# Mutating a nanobody against a Cytophagales NUDIX hydrolase

Target, a NUDIX hydrolase from Cytophagales: MLKNMEESASKRLYENKVRVRVCGILVENETILLLKHEGIGNHGFIWSPPGGGLEFNEDVPSTLIREFKEETNLDVEIDKFLFVNEYQSKKHHAIELFFRVIRTGGTEELGNDPEVPDEEQILTELKWISFEELKSIPKDNLHNIFHELDHPRMIVESTGFYKFESISKN

Starting nanobody (both chains are numbered sequentially): EVQLVESGGGLVQPGGSLRLSCAASDYDVSDFDNGWYRQAPGKGREFVAAISESGSTYYADSVKGRFTISRDNSKNTVYLQMNSLRAEDTAVYYCAAIDIGLLRPQYWGQGTQVTVSS

Backbone model:
Amino acid sequence: MLKNMEESASKRLYENKVRVRVCGILVENETILLLKHEGIGNHGFIWSPPGGGLEFNEDVPSTLIREFKEETNLDVEIDKFLFVNEYQSKKHHAIELFFRVIRTGGTEELGNDPEVPDEEQILTELKWISFEELKSIPKDNLHNIFHELDHPRMIVESTGFYKFESISKN
Amino acid sequence: EVQLVESGGGLVQPGGSLRLSCAASDYDVSDFDNGWYRQAPGKGREFVAAISESGSTYYADSVKGRFTISRDNSKNTVYLQMNSLRAEDTAVYYCAAIDIGLLRPQYWGQGTQVTVSS
């Protein structure tokens, strides 16, 4: 009884943690590389830059390069840090670090290899989306980092700290 | 330990119905986006239906009008009602709890087989 209660309490404490996500902005020929995540958000899917969760035993640059390879089959290098986005809701709290990246090799391919982690298998589309096309995509289907921009190409010139909060959105 | 356990799969004739259940333990289904995905042999996992934290529902075009996702918070369970089943609906069906902050599924069930065969 007591052991199970202690384990349950400890599990809740660990589940209510601030998580770090590392993301890469790859822009080529006035297009940005985005991935479609189906089953997420109030509007069924979200287009978001490639990226993933930072694990305890891996540093930020290595995480970004690995996640990019796993999700897109591209080899990249980090060009520079851009900005931070904070996502906060009742049960989820993430700090997202955004870097500009440059392709160093590979040909893009949506990660659907059987050996790719299960969580990445919900990615349904990989697309180079032009900045003009981005304007026509509903904001509710885009990562919030695009919501406040006067023009989508400004994403590679963004700096600072941004926050998205979904608490009390009835 | 967080667990998602699917049930309700089985063999059914074309045009038949099944109700899948996804029972959650050690987390509240209302605190996540919840989804159903399916995987046929030799293919990638495919989105089927989702219900958001706010209760909004969304469906893949291939199932719209035939499938209904719902959530019963008092039973901590997500359901998928499948009507007018077709051969192409044959797959292992997985439920998932989605961590919106990381844009990733955080928890997956082990899957339940649905087979639509005459």

Every structure and outcome here is computed, and none has been tested by experiment.

## Round 1: Ser56Trp + Asp99Tyr

What do aromatic rings in CDR2 and CDR3 do?

Prediction: The modelled interaction gets weaker, and the starting design remains the running best. Ser56 only grazes target Asn42, but Asp99 forms a salt bridge with target Arg19, which tyrosine cannot reproduce. The variant has no reliable pose, and either mutation could be responsible.

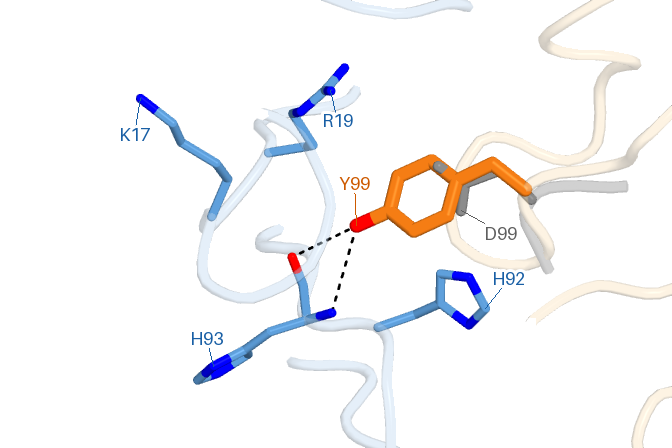
Asp99Tyr near target Arg19 and His92, with the old side chain gray, the new one orange and target residues blue. Throughout, dashed lines are the polar contacts of just the one model drawn; some don't hold up in repeat predictions, and the text doesn't count them.

## Round 2: Tyr58Leu + Arg104His

How do smaller side chains fare in CDR2 and CDR3?

Prediction: They weaken the modelled interaction and are dropped. Tyr58 hydrogen-bonds to the backbone of target Asn42 and His43, while Arg104 pairs with target Glu119. Leucine lacks the hydroxyl and histidine is mostly uncharged, but with no dependable pose, the cause stays open.

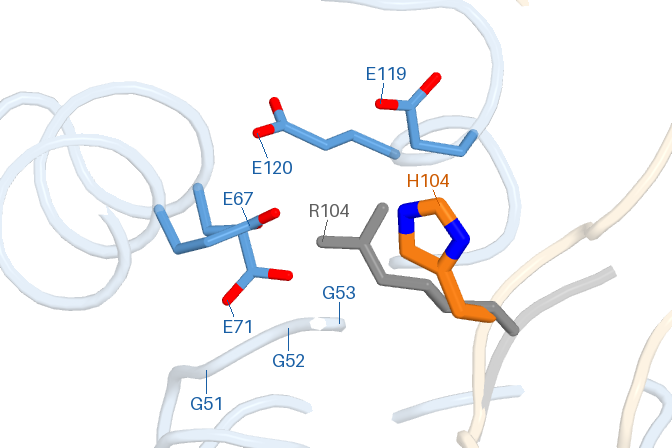
Arg104His near target Glu67, Glu119 and Glu120.

## Round 3: Arg104Lys

What if this CDR3 position keeps its charge but changes shape?

Prediction: The modelled interaction gets stronger, making this the running best. Lysine gives up the salt bridge to target Glu119 and only brushes Ile40 and Ile122. Binder Tyr58 gains packing on target Phe45, but other contacts vanish, so the gain has no clear explanation.

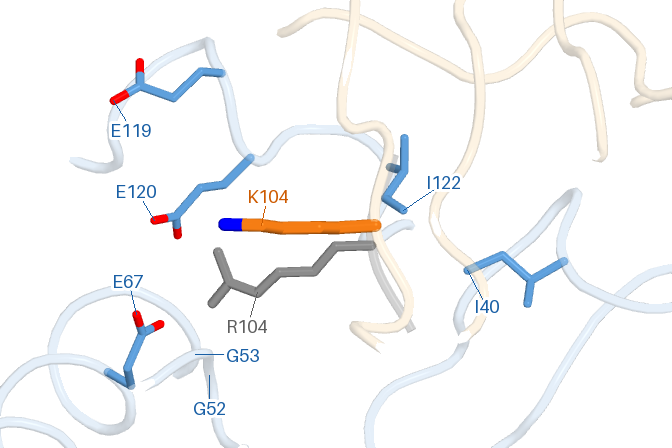
Arg104Lys near target Ile40, Glu119 and Ile122.

## Round 4: Asp26Asn + Ser56Gly

What follows from removing a CDR1 charge and a CDR2 side chain?

Prediction: Modelled strength stays about level, so neither is kept. Asp26 and Ser56 merely skim target Ser10 and Asn42, and their replacements make no lasting contact. Both probably contribute little at this stage.

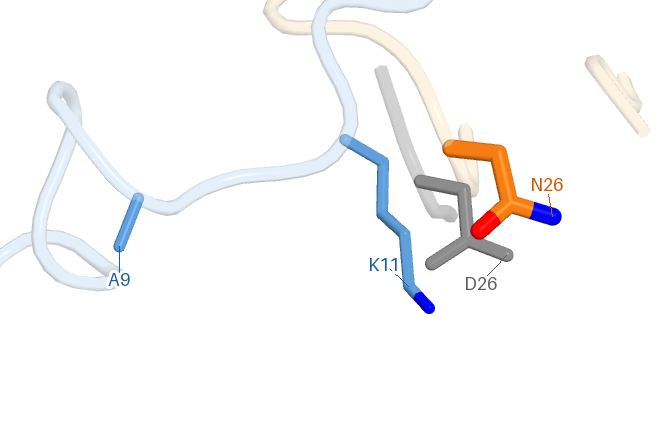
Asp26Asn near target Ala9 and Lys11.

## Round 5: Ser54Thr

Does an extra methyl group matter in CDR2?

Prediction: The modelled interaction hardly changes, and Ser54 stays. Threonine preserves the hydroxyl and the hydrogen bond to target Asn42. A new bond from binder Glu53 to target His92 brings no evident benefit.

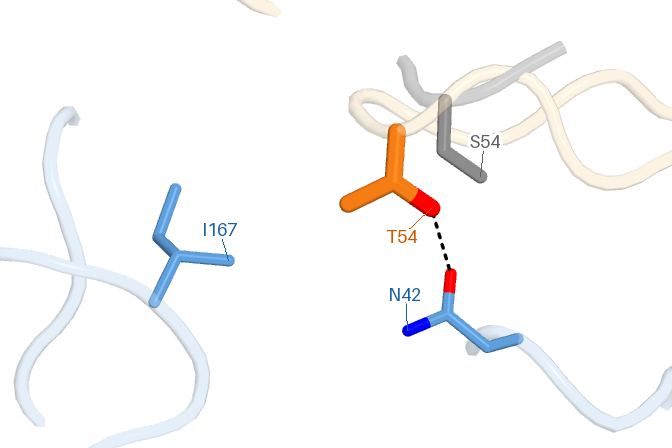
Ser54Thr beside target Asn42.

## Round 6: Asp99Gly + Lys104Arg

What happens when CDR3 loses an acid and regains its arginine?

Prediction: The modelled interaction becomes far weaker, and both are discarded. Asp99 pairs with target Arg19 and rests against His92, whereas Lys104 makes only glancing contacts. No reliable pose remains. Since this variant differs from the starting design only at 99, losing aspartate is the likely main cause, through lost charge or a floppier loop.

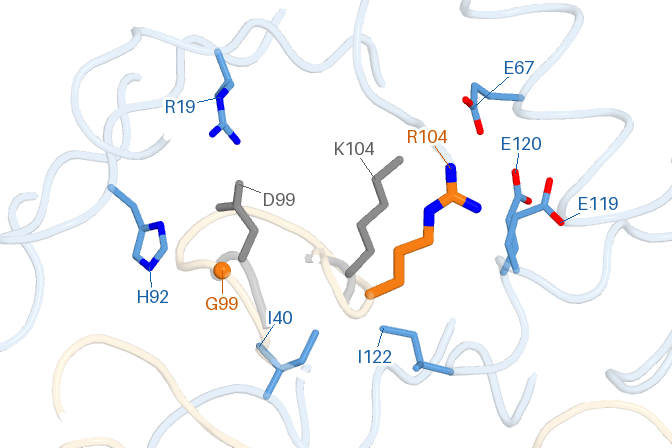
Asp99Gly + Lys104Arg overlaid on the earlier pose, near target Arg19, His92 and Glu119.

## Round 7: Leu102Met

How does an unbranched hydrophobic side chain do in CDR3?

Prediction: It strengthens the modelled interaction and joins the running best. Like leucine, methionine lies against target Arg19 and Arg21, and its backbone now hydrogen-bonds to Arg21. Its flexibility may let the loop settle better along the arginines' hydrocarbon stems.

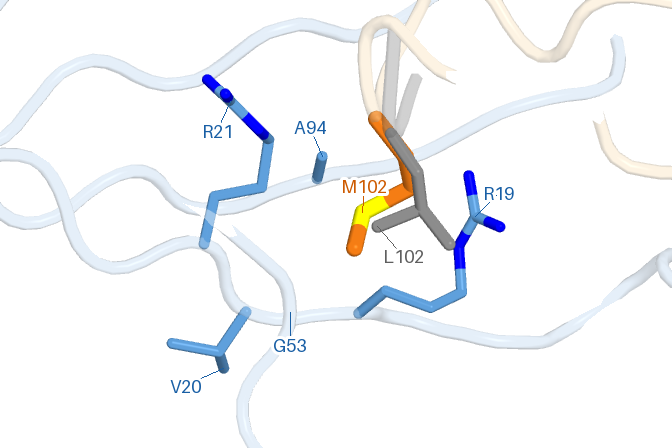
Leu102Met beside target Arg19, Val20 and Arg21.

## Round 8: Ser52Arg

What does a long, positive side chain do in CDR2?

Prediction: The modelled interaction weakens, so Ser52 stays. Arginine trades serine's hydrogen bond to target Asn42 for bonds to the backbone of Gly39 and Gly41. The pose shifts, and binder Asp33 and Ser54 lose their bonds to this same target loop, suggesting that arginine is too large.

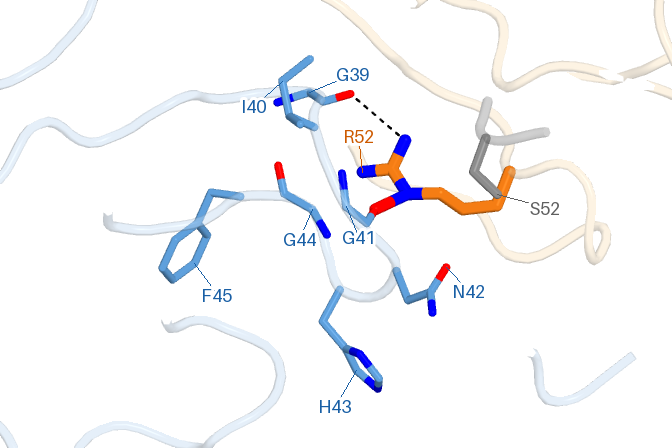
Ser52Arg beside target Gly39, Gly41 and Asn42.

## Round 9: Phe32Asn + Ser56Thr

What about an amide in CDR1 and a branched side chain in CDR2?

Prediction: The modelled interaction is much the same, and neither is adopted. Packing loosens between position 32 and target Tyr14 and His92, and between 56 and target Asn42. New hydrogen bonds, from binder Tyr58 to target Glu38 and binder Leu103 to target His37, may offset the losses.

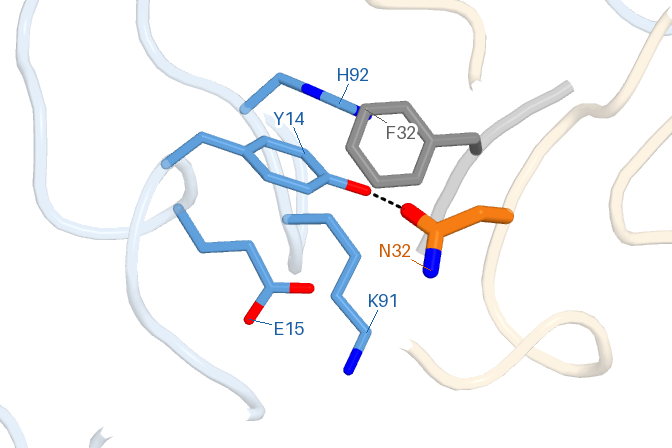
Phe32Asn near target Tyr14, Lys91 and His92.

## Round 10: Asp31Phe + Ser52Ala

How do nonpolar replacements fare in CDR1 and CDR2?

Prediction: A weaker modelled interaction results, and the running best stands. Phe31 removes a like-charge pairing with target Glu15, but loses hydrogen bonds to Tyr14 and His92. Ala52 loses the bond to target Asn42. These losses plausibly outweigh the relief, though neither mutation is isolated.

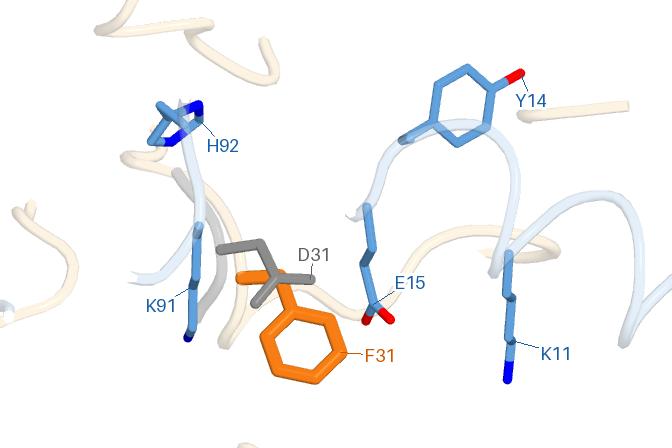
Asp31Phe near target Tyr14, Glu15, Lys91 and His92.

## Round 11: Pro105Trp

What happens when a CDR3 proline becomes tryptophan?

Prediction: The modelled interaction gets much weaker, and Pro105 stays. Proline sits against target Ile122, while the tryptophan variant finds no dependable pose. The large ring may simply not fit.

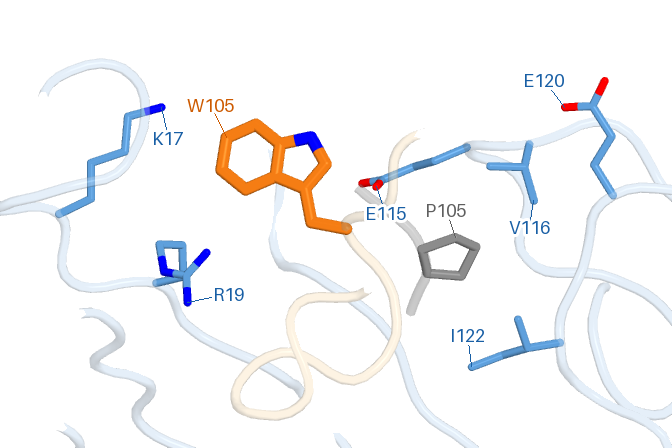
Pro105Trp overlaid on the earlier pose, near target Glu120 and Ile122.

## Round 12: Ser54Lys

Does a positive charge matter at this CDR2 position?

Prediction: Modelled strength barely moves, and lysine is not kept. Serine's hydrogen bond to target Asn42 gives way to a light touch, with gains and losses elsewhere. That bond alone appears dispensable.

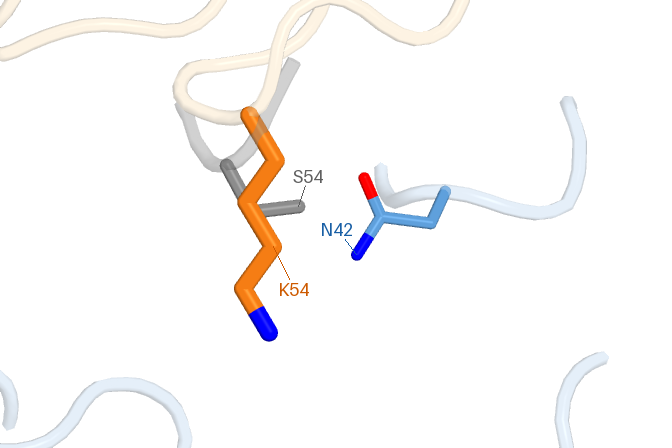
Ser54Lys beside target Asn42.

## Round 13: Ser54Asp + Ser56Ile

What do an acid and a hydrophobic neighbour do in CDR2?

Prediction: The modelled interaction grows stronger, and both enter the running best. Asp54 keeps the hydrogen bond to target Asn42 and adds packing there, while Ile56 maintains its position's packing on Asn42. Framework Arg45 gains backbone bonds to target Gln121 and Leu123, although other bonds go. A snugger fit around Asn42 may help, but neither mutation can be credited alone.

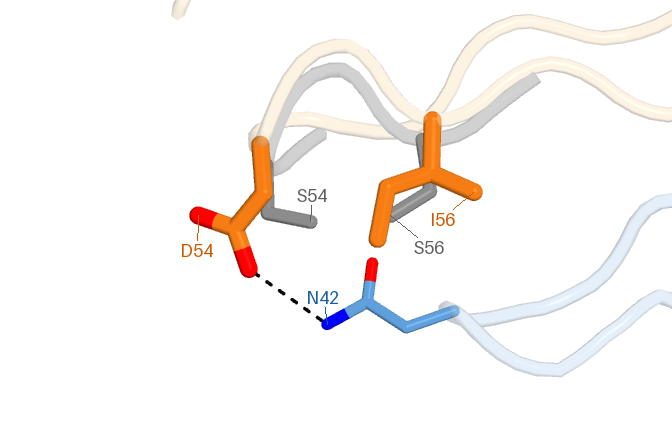
Ser54Asp + Ser56Ile beside target Asn42.

## Round 14: Tyr58Asn

How does a small amide compare with this CDR2 ring?

Prediction: It makes the modelled interaction weaker, so Tyr58 stays. Tyrosine hydrogen-bonds to target Glu38 and lies against Gly44 and Phe45. Asparagine bonds to the backbone of target Asn42 and Gly44 instead, while binder Asp33 and Asp54 lose their bonds to that loop. The ring may help seat CDR2, which would also fit round 2.

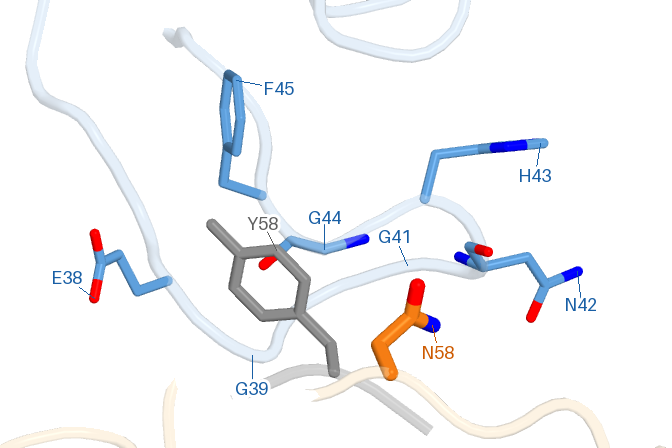
Tyr58Asn near target Glu38, Asn42, Gly44 and Phe45.

## Round 15: Gly101Ala

What does one added methyl group do in CDR3?

Prediction: The modelled interaction is essentially unchanged, and glycine is retained. Alanine turns faint contacts with target Tyr87 and His92 into packing, so there seems to be room, but little to gain.

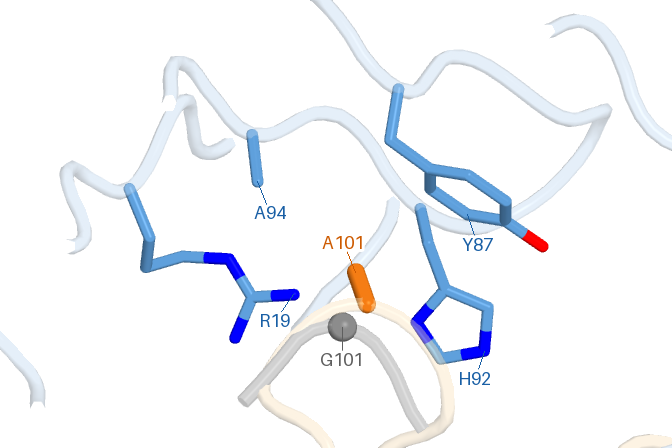
Gly101Ala near target Tyr87 and His92.

## Round 16: Ile100Pro + Pro105Ala

What if CDR3 gains one proline and loses another?

Prediction: The modelled interaction strengthens, and the pair is carried forward. Pro100 keeps isoleucine's packing on target Tyr87 and His92, perhaps stiffening the loop. Ala105 exchanges packing on target Ile122 for packing and a backbone hydrogen bond with Glu120; unlike proline, it has a backbone NH to offer. The pose also shifts, and the two mutations' contributions cannot be separated.

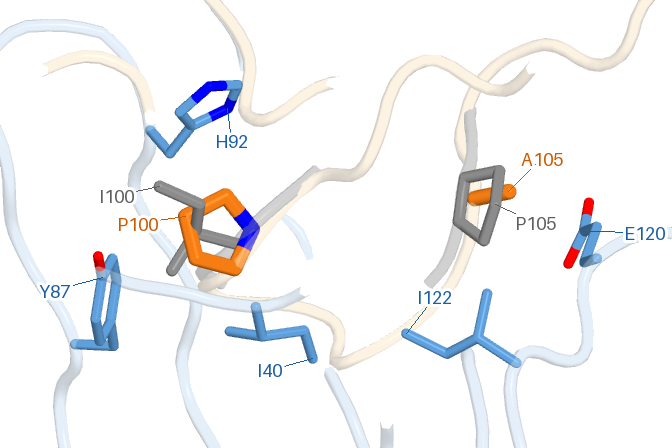
Ile100Pro + Pro105Ala near target Tyr87, His92, Glu120 and Ile122.

## What this target wants from a binder

The best design carries Ser54Asp + Ser56Ile + Ile100Pro + Leu102Met + Arg104Lys + Pro105Ala. Its modelled interaction is far stronger than the starting design's, and its interface is predicted with confidence.

Final sequence: EVQLVESGGGLVQPGGSLRLSCAASDYDVSDFDNGWYRQAPGKGREFVAAISEDGITYYADSVKGRFTISRDNSKNTVYLQMNSLRAEDTAVYYCAAIDPGMLKAQYWGQGTQVTVSS

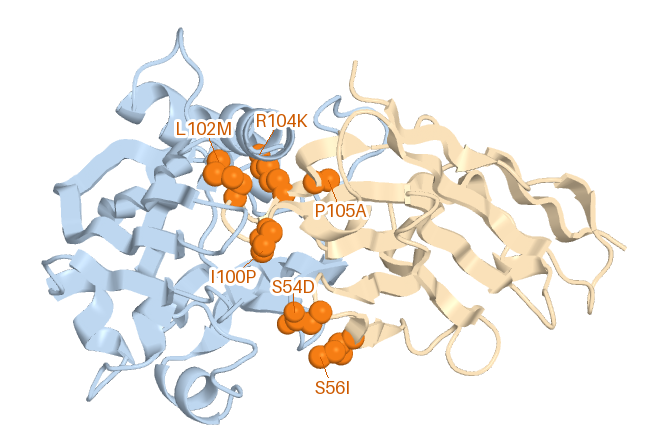
The final complex, with the target pale blue, the binder pale orange and mutated side chains as orange spheres.

In CDR3, the predictions favor an acid at 99 for target Arg19, flexible methionine at 102 along Arg19 and Arg21, and nonpolar packing at 100 on Tyr87 and His92. They prefer lysine at 104, which ends up paired with target Glu67, and, alongside Pro100, a small residue at 105 whose backbone can bond to target Glu120.

In CDR2, they favor small, polar Ser52 and the Asp54 and Ile56 pair around target Asn42, with aromatic Tyr58 against target Gly44 and Phe45. Binder Asp31, Asp33 and Tyr37, Phe47 and Trp108 round out the interface, reaching target Lys91, the Glu38 to Gly41 stretch and Ile122.

The predictions argue against bulk at 52 or 105, and against removing the acid at 99 or the ring at 58.